Mutational analysis of a minibinder against a DUF2384 domain-containing protein

The target was the DUF2384 domain-containing protein from Parvibium lacunae.

Target sequence, possibly a single domain of the protein: MRSSNLHQSMSDPIDMQEGTLMDAISILKNEYPGDEAWVNYLSVFADNLDAQDDKSQYLAVIPDKQLAAILAVKMGKNATIWFSSPCSALEKRTPKDVFENEPMGGRVLRTLLMRMPI

Starting minibinder sequence: SEEERAARRFIRRNREYLKRLARHYVRAGLRPSEEEIARLFEDFAEWYLGIRDERVIREFGREAARIVQREIRRLQ

Modelled complex:
């Protein structure tokens, strides 16, 4: 099972965040390639997006129509669990926390989704 | 371990997929660092491959990221 790392090692081998002005969230936010790129990304999945029958269960957890739809296509029933789970690409924050609590958090998640291997 | 074998088998059998991902990054104007790609593949190993051993997850992320980044450099 996934587990949060309990290590608190600011004095251990160089923390990736030490000595930099940008964490992973800031990098994803700043590297968002723009709304045109996002629209083009969604168009890759247009047929799958149109084929979805029941979107209400995703919207109950993922309160953004485009994010809910694309996550449902990419992850199926795991989408809502993933949205609420720690994510290594987000420094173990959850996508839900980032979406709700970061300034322009939706942009962060769009960039993340466009980078995901699937 | 069985998870280690599965992870290595995935990379061996899916090198073209990894190259396609690199092409996607270049075409989309995305510029993830090798470390950022590794973290994405750690999440992939967990959520797509069902791997639970954190050591295997980290090694998979590093190896996949190295391959993708090498291809990105080749394309530029």
């Amino acid at each position: 099972m996934r587990s949060s790392n309990l290590h608190q090692s600011m004095s251990d081998p160089i923390d990736m965040q030490e000595g930099t002005l940008m964490d992973a969230i800031s990098i994803l936010k700043n590297e968002y390639p723009g709304d045109e790129a996002w629209v083009n990304y969604l168009s890759v999945f247009a047929d799958n997006l149109d084929a979805q029958d029941d979107k209400s269960q995703y919207l109950a957890v993922i309160p953004d129509k485009q994010l809910a739809a694309i996550l449902a296509v990419k992850m199926g029933k795991n989408a809502t669990i993933w949205f609420s789970s720690p994510c290594s690409a987000l420094e173990k924050r959850t996508p839900k926390d980032v979406f709700e609590n970061e300034p322009m958090g939706g942009r962060v998640l769009r960039t993340l989704l466009m980078r995901m291997p699937i | 371990s069985e998870e280690e074998r599965a992870a290595r088998r995935f990379i061996r059998r899916n090198r073209e997929y990894l190259k396609r991902l690199a092409r996607h990054y270049v075409r989309a104007g995305l510029r993830p660092s090798e470390e950022e790609i590794a973290r994405l593949f750690e999440d992939f190993a967990e959520w797509y491959l069902g791997i639970r051993d954190e050591r295997v997850i980290r090694e998979f992320g590093r190896e996949a990221a190295r391959i993708v980044q090498r291809e990105i450099r080749r394309l530029q």

Nothing reported here was measured, and every structure and outcome is a computed prediction.

The first design introduced p.Glu54Ser into the starting binder, which served as the initial reference, and the score was essentially unchanged. Neither glutamate nor serine at this helix 3 position kept a steady contact with the target, although binder Trp47 gained packing against target Asn78. The acidic side chain thus appeared dispensable, but the mutation was not retained.

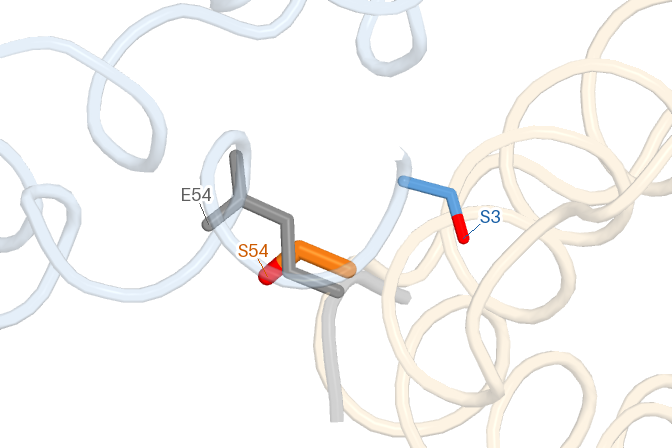
Close-up of p.Glu54Ser with target Ser3, showing the old side chain in gray, the new one in orange and the target in blue. Dashes in these pictures mark polar contacts in a single prediction; only those that persist from model to model count as bonds in the text.

With p.Glu42Ala, the binder was predicted to bind far more weakly than the reference. Glu42, in helix 2, had only grazed target Ser88, yet the alanine variant could not be placed on the target with confidence. So slight a contact hardly explained the loss, and the glutamate may also have supported the binder's own helix. The reference was kept.

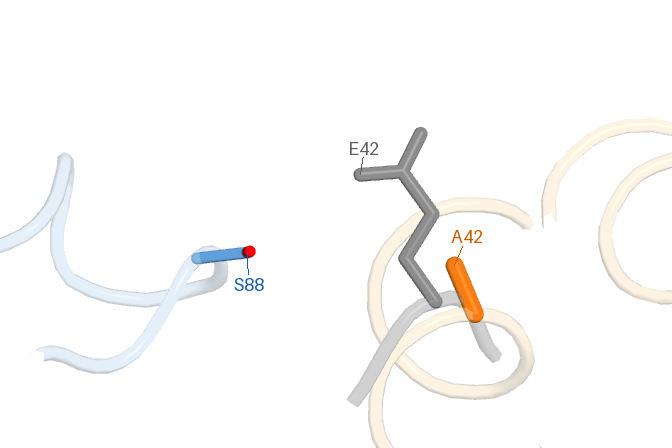
The p.Glu42Ala site, drawn with target Ser88.

The combination p.Glu35Arg + p.Tyr48His made the modelled interaction much stronger and became the new reference. Both positions lie in helix 2. Residue 35 had no lasting target contact before or after, whereas at position 48 the packing of tyrosine against target Ile118 gave way to light contacts between histidine and target Lys74 and Met75. Binder Asp43 also gained a hydrogen bond to target Trp82, while losing its packing against Cys87 and Ser88 and its bond to the Ser88 backbone. The smaller ring may have fitted better, or the charge reversal may have eased repulsion among the acidic residues at the start of the helix. Neither mutation was tested alone, so the gain could be assigned only to the pair.

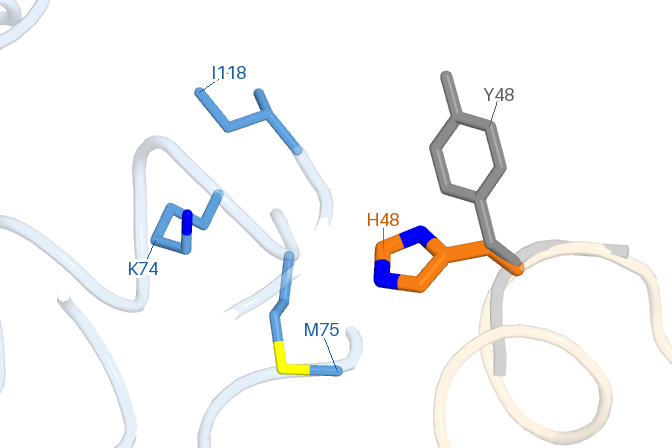
The p.Tyr48His site, drawn with target Lys74, Met75 and Ile118.

On this background, p.Ile11Val was inferior by the score and was discarded. Neither residue at this helix 1 position engaged the target consistently, so the contacts offered no explanation. Valine is shorter by one carbon and may have left the binder's own core less well filled.

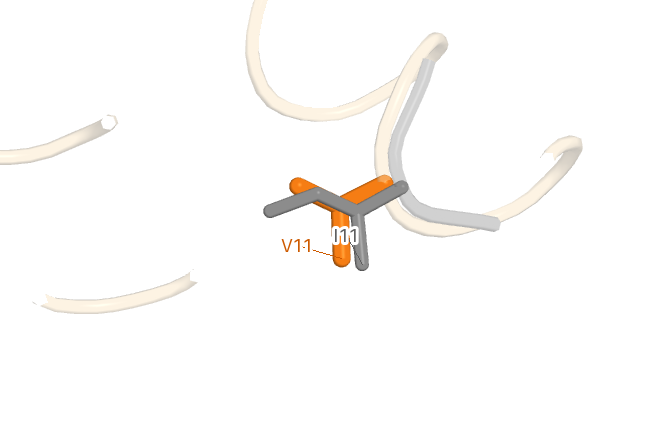
The p.Ile11Val site, with no target residue near enough to be drawn.

The modelled interaction became much weaker with p.Gly29Pro, which was not kept. The loop glycine had made no steady target contact, whereas proline rested against target Pro33. However, binder His24 lost its hydrogen bond to the backbone of target Met114, and binder Glu36 came close to the similarly charged target Glu31. Glycine can adopt backbone angles that proline cannot, so a distorted loop probably cost more than the added contact returned.

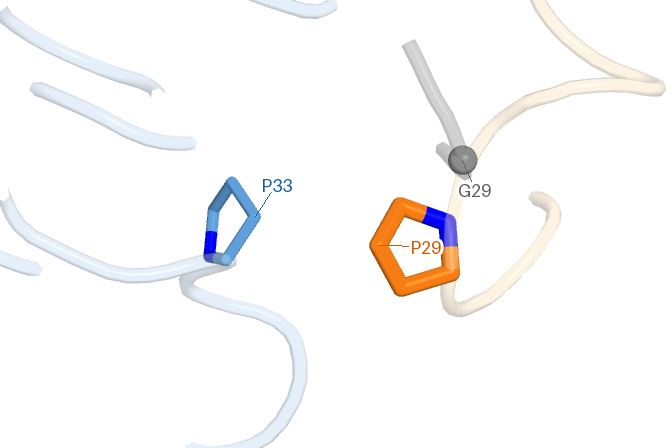
The p.Gly29Pro site beside target Pro33.

The design carrying p.Arg70Glu was far inferior by the score, and the reference stood. Position 70, in helix 3, had no stable target partner in either form. Binder Asp43 gave up its bond to target Trp82 and recovered its earlier contacts with Cys87 and Ser88, an exchange that did not obviously account for so large a loss. The charge reversal may instead have upset electrostatic interactions within the binder.

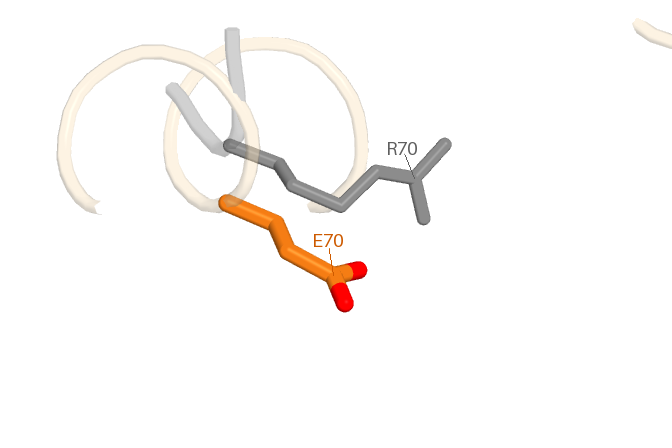
The p.Arg70Glu site, with no target residue in drawing range.

Predicted binding was much weaker after p.Arg39Pro, and the mutation was set aside. In the reference, this helix 2 arginine lay against target Ala89, while proline contacted both Ser88 and Ala89. Elsewhere, binder Tyr17 and His24 lost their hydrogen bonds to the backbones of target Ile118 and Met114, respectively, and binder Leu30 came away from target Arg115. Proline lacks the amide hydrogen needed for helical hydrogen bonding, so a disturbance of helix 2 plausibly spread across the interface.

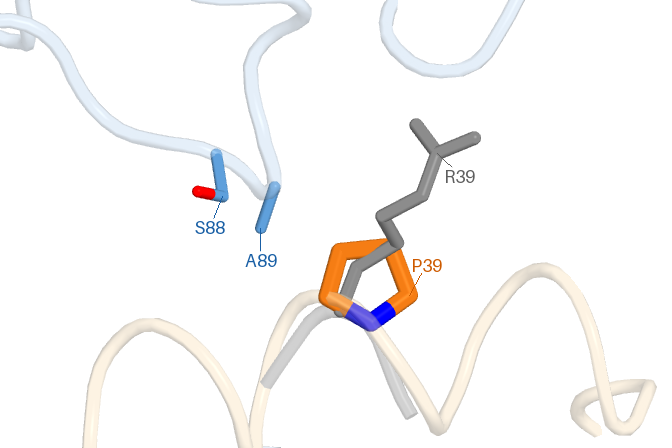
The p.Arg39Pro site, drawn with target Ser88 and Ala89.

The pair p.Arg31Ala + p.Arg58Met weakened the modelled interaction and was not carried forward. Binder Arg31, in the loop, had brushed target Arg115, and alanine made similarly marginal contacts with target Glu31 and Arg115. Position 58, in helix 3, had no persistent target contact either way. Binder Leu30 lost its packing against target Met114 and Arg115, which suggested a less well seated loop, although the effects of the two mutations could not be separated.

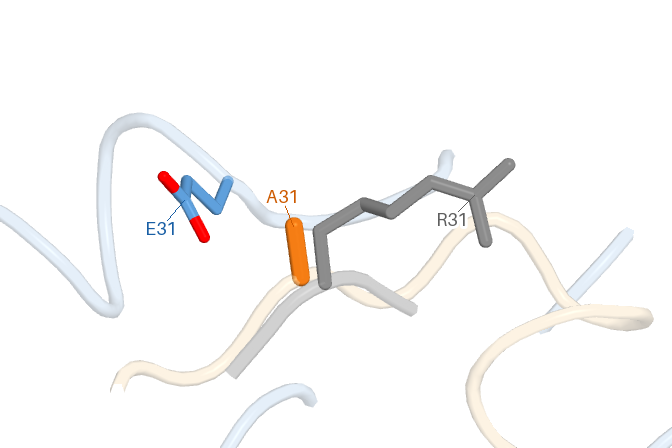
The p.Arg31Ala site, drawn with target Glu31.

A binder bearing p.Tyr25Asp was predicted to bind far more weakly and was rejected. From helix 1, Tyr25 had both packed against target Arg115 and hydrogen-bonded to its backbone. With aspartate, no reliable binding arrangement emerged. An acid might seem a natural partner for arginine, but aspartate probably could reproduce neither the reach of the tyrosine hydroxyl nor the broad packing surface of its ring.

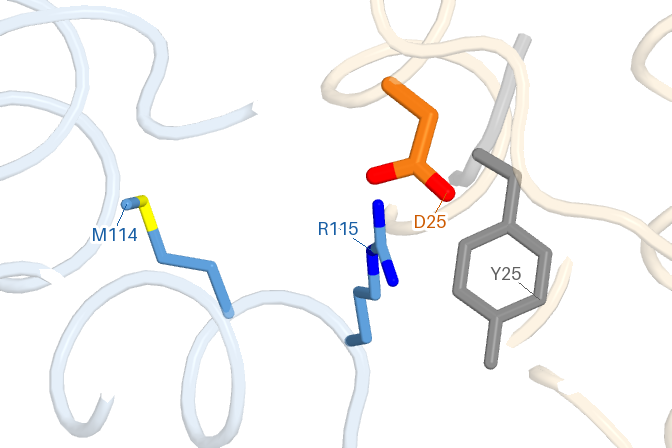
The p.Tyr25Asp site, drawn with target Met114 and Arg115.

By the score, p.Glu59Trp was far inferior to the reference, which remained in place. Neither side chain at this helix 3 position held a steady contact with the target, leaving the loss unexplained by the interface. A bulky aromatic group in place of a charged one may have interfered with the packing of the binder's helices.

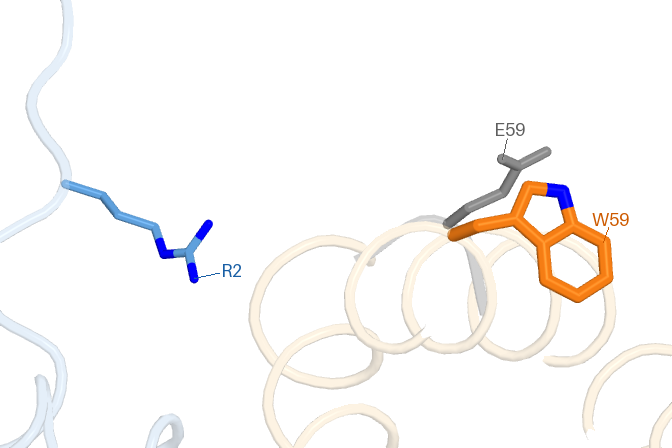
The p.Glu59Trp site, drawn with target Arg2.

With p.Ala28Met, the binder was predicted to bind more tightly, and this design became the reference. Alanine, at the end of helix 1, had made no steady target contact, whereas methionine reached just far enough to touch target Pro33, Ala37, Tyr41 and Met114. A long, flexible, nonpolar side chain plausibly suited this largely hydrophobic patch. Binder Asp43 again traded its bond to target Trp82 for contacts with Cys87 and Ser88. Since the same exchange had accompanied the loss with p.Arg70Glu, it was a poor guide to the outcome.

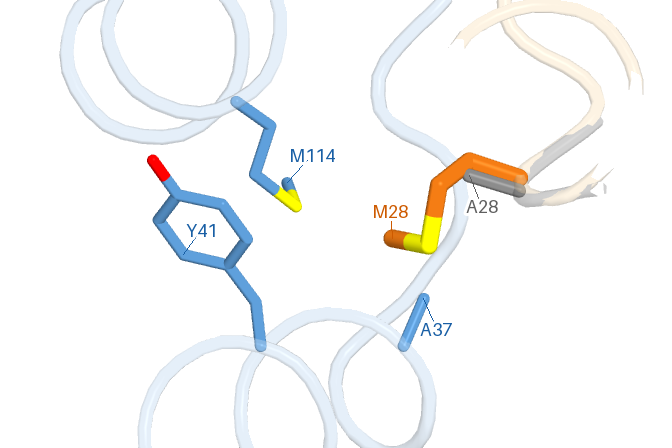
The p.Ala28Met site, drawn with target Ala37, Tyr41 and Met114.

Introducing p.Gly29Pro + p.Arg39Pro into the new reference made the modelled interaction much weaker, and neither mutation was kept. Pro29, like the glycine, had no steady target contact, and Pro39 met target Ser88 and Ala89 as arginine had, but the binder shifted on the target. Binder Met28 now packed against target Arg115, while binder Leu30 gained contact with target Glu31 and a backbone hydrogen bond to Arg115. In exchange, Leu30 left target Pro33 and Met114, and binder His24 lost the contact it had with target Tyr41. The new contacts apparently did not compensate for the displacement.

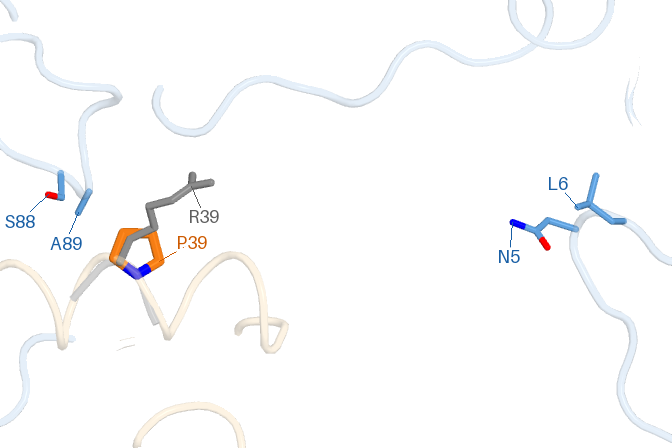
The p.Arg39Pro site in the double-proline design, drawn with target Asn5, Leu6, Ser88 and Ala89.

Applied alone to the same reference, p.Arg39Pro was far inferior by the score and was again discarded. Packing against target Ser88 and Ala89 persisted, but the binder moved. Its Asp43 gained a hydrogen bond to target Trp82, its His24 parted from target Tyr41, and its Leu30 and Pro32 both lost contact with target Arg115. Proline at position 39 was therefore sufficient for a large loss without any mutation in the loop.

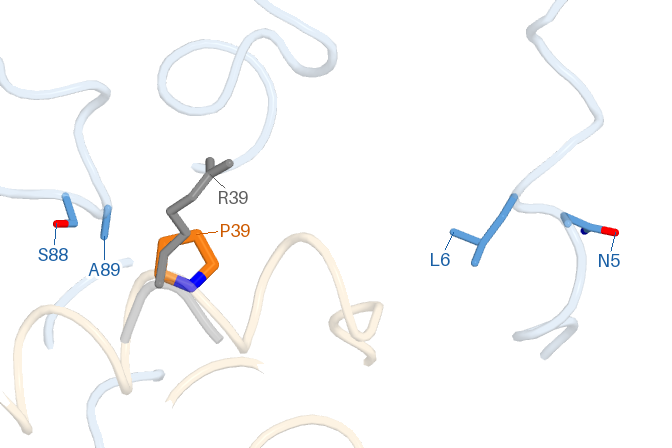
The p.Arg39Pro site as a single mutation, drawn with target Asn5, Leu6, Ser88 and Ala89.

The design with p.Tyr17Val + p.Arg39Pro was predicted to bind far more weakly, leaving the reference unchanged. Tyr17, in helix 1, had lain against target Pro117 and hydrogen-bonded to the backbones of Pro117 and Ile118. Valine, which is short and has no hydroxyl, only skimmed Pro117. Pro39 still contacted target Ser88 and Ala89, but the binder was again displaced: its Asp43 bonded to target Trp82, its His24 lost target Tyr41, and its Leu30 lost target Pro33 and Met114. Removing the tyrosine was probably costly, but its share was unknown because the proline alone was already so damaging.

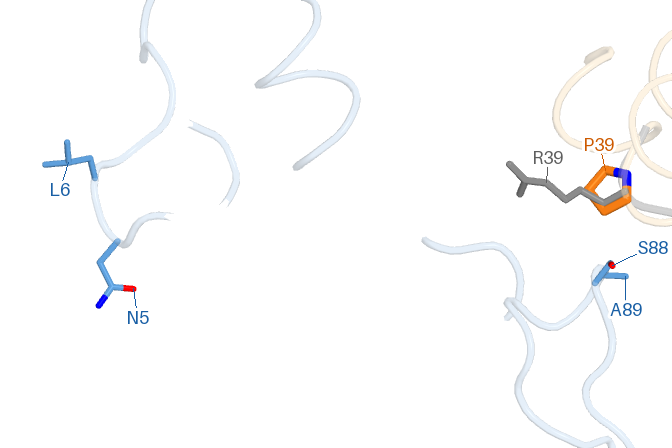
The p.Arg39Pro site in the design also carrying p.Tyr17Val, drawn with target Asn5, Leu6, Ser88 and Ala89.

The p.Ile72Val design was superior by the score and was adopted as the reference. Neither isoleucine nor valine at this helix 3 position made sustained contact with the target, so the contacts did not explain the gain. A subtle adjustment of packing inside the binder was one possibility.

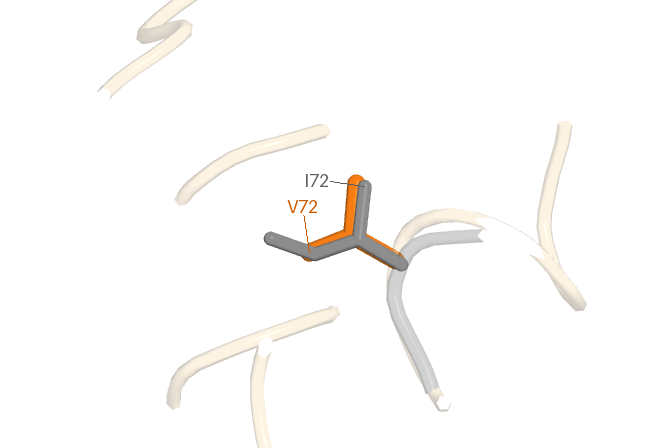
The p.Ile72Val site, with no target residue close enough to appear.

Predicted binding stayed about level with p.Gln69Arg, and the reference was retained. Position 69, also in helix 3, lacked a steady target contact with either residue. Both side chains are long, polar and compatible with a helix, which may explain the tolerance.

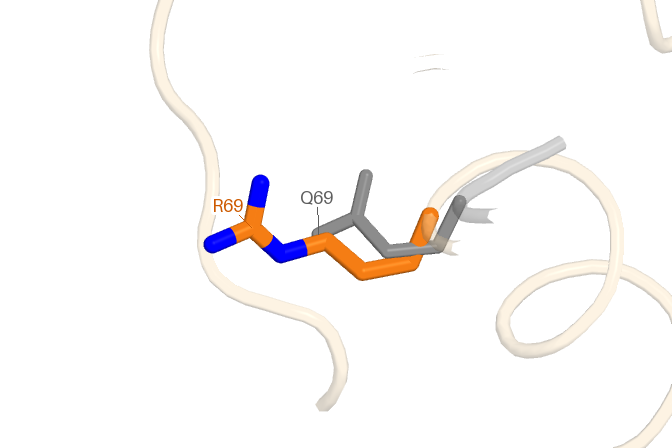
The p.Gln69Arg site, with no target residue near enough to be shown.

The mutation p.Leu40Ile weakened the modelled interaction and was not adopted. From helix 2, leucine had packed against target Ala89, Arg115, Met116 and Pro117. Isoleucine contacted target Leu112 in place of Ala89 and kept the other partners. Because the two residues are isomers, shape was the likely cause, as branching next to the backbone may have suited both the pocket and the helix less well.

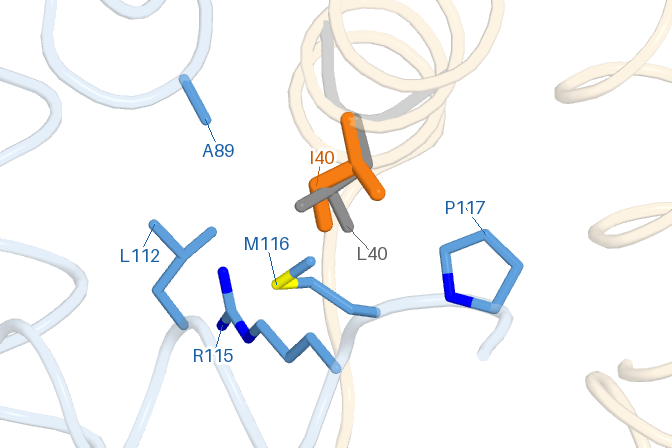
The p.Leu40Ile site, drawn with target Ala89, Leu112, Arg115, Met116 and Pro117.

The best design overall carried p.Ala28Met + p.Glu35Arg + p.Tyr48His + p.Ile72Val. It was far superior to the starting binder by the score, and its interface was predicted with confidence.

Final minibinder sequence: SEEERAARRFIRRNREYLKRLARHYVRMGLRPSEREIARLFEDFAEWHLGIRDERVIREFGREAARIVQREVRRLQ

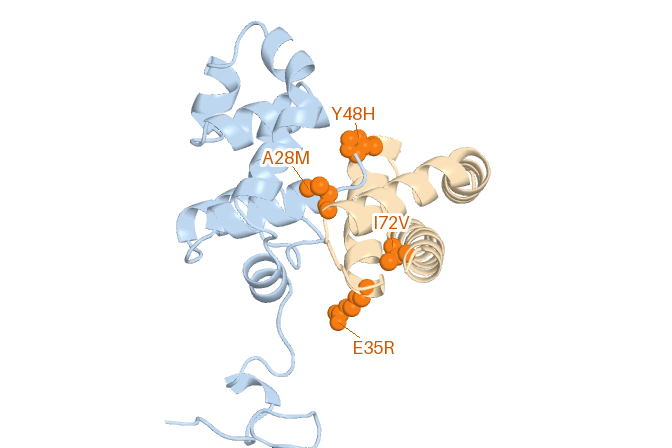
The whole final complex, with the target in pale blue, the binder in pale orange and the side chains that differ from the start as orange spheres.

Taken together, the predictions favored a binder that enclosed the target's terminal segment, Met114 to Ile118, with nonpolar packing and hydrogen bonds to its backbone. In helix 1, this meant rings bearing polar groups: binder Tyr17 bonded to target Pro117 and Ile118, His24 to target Met114, and Tyr25 to target Arg115. Binder Leu21, Leu40, Phe41 and Phe44 surrounded target Pro117, with leucine preferred to isoleucine at position 40. Target Arg115 was further held by binder Leu30 and Pro32 and by a salt bridge from binder Glu36. Many of these positions were never mutated, so their roles were inferred from the structure alone.

Around this center, the predictions favored methionine over alanine at binder position 28, where it packed against target Ala37 in the final model. The target loop from Cys87 to Ala89 was met by binder Arg39 and by the hydrogen-bonding acids Glu42 and Asp43. The large ring of binder Trp47 covered target Met75, Asn78, Ile81, Trp82 and Ser85, and binder His48, favored jointly with Arg35, ended up against target Ile118.

The predictions disfavored proline at binder positions 29 and 39, even where it added a local contact, as well as aspartate at 25 and alanine at 42. Positions without steady target contacts also mattered, since valine was favored at 72, whereas valine at 11, tryptophan at 59 and glutamate at 70 were not. The likely lesson was to preserve the helices and loop that present the binding residues, and to seek extra nonpolar contact at the edge of the interface.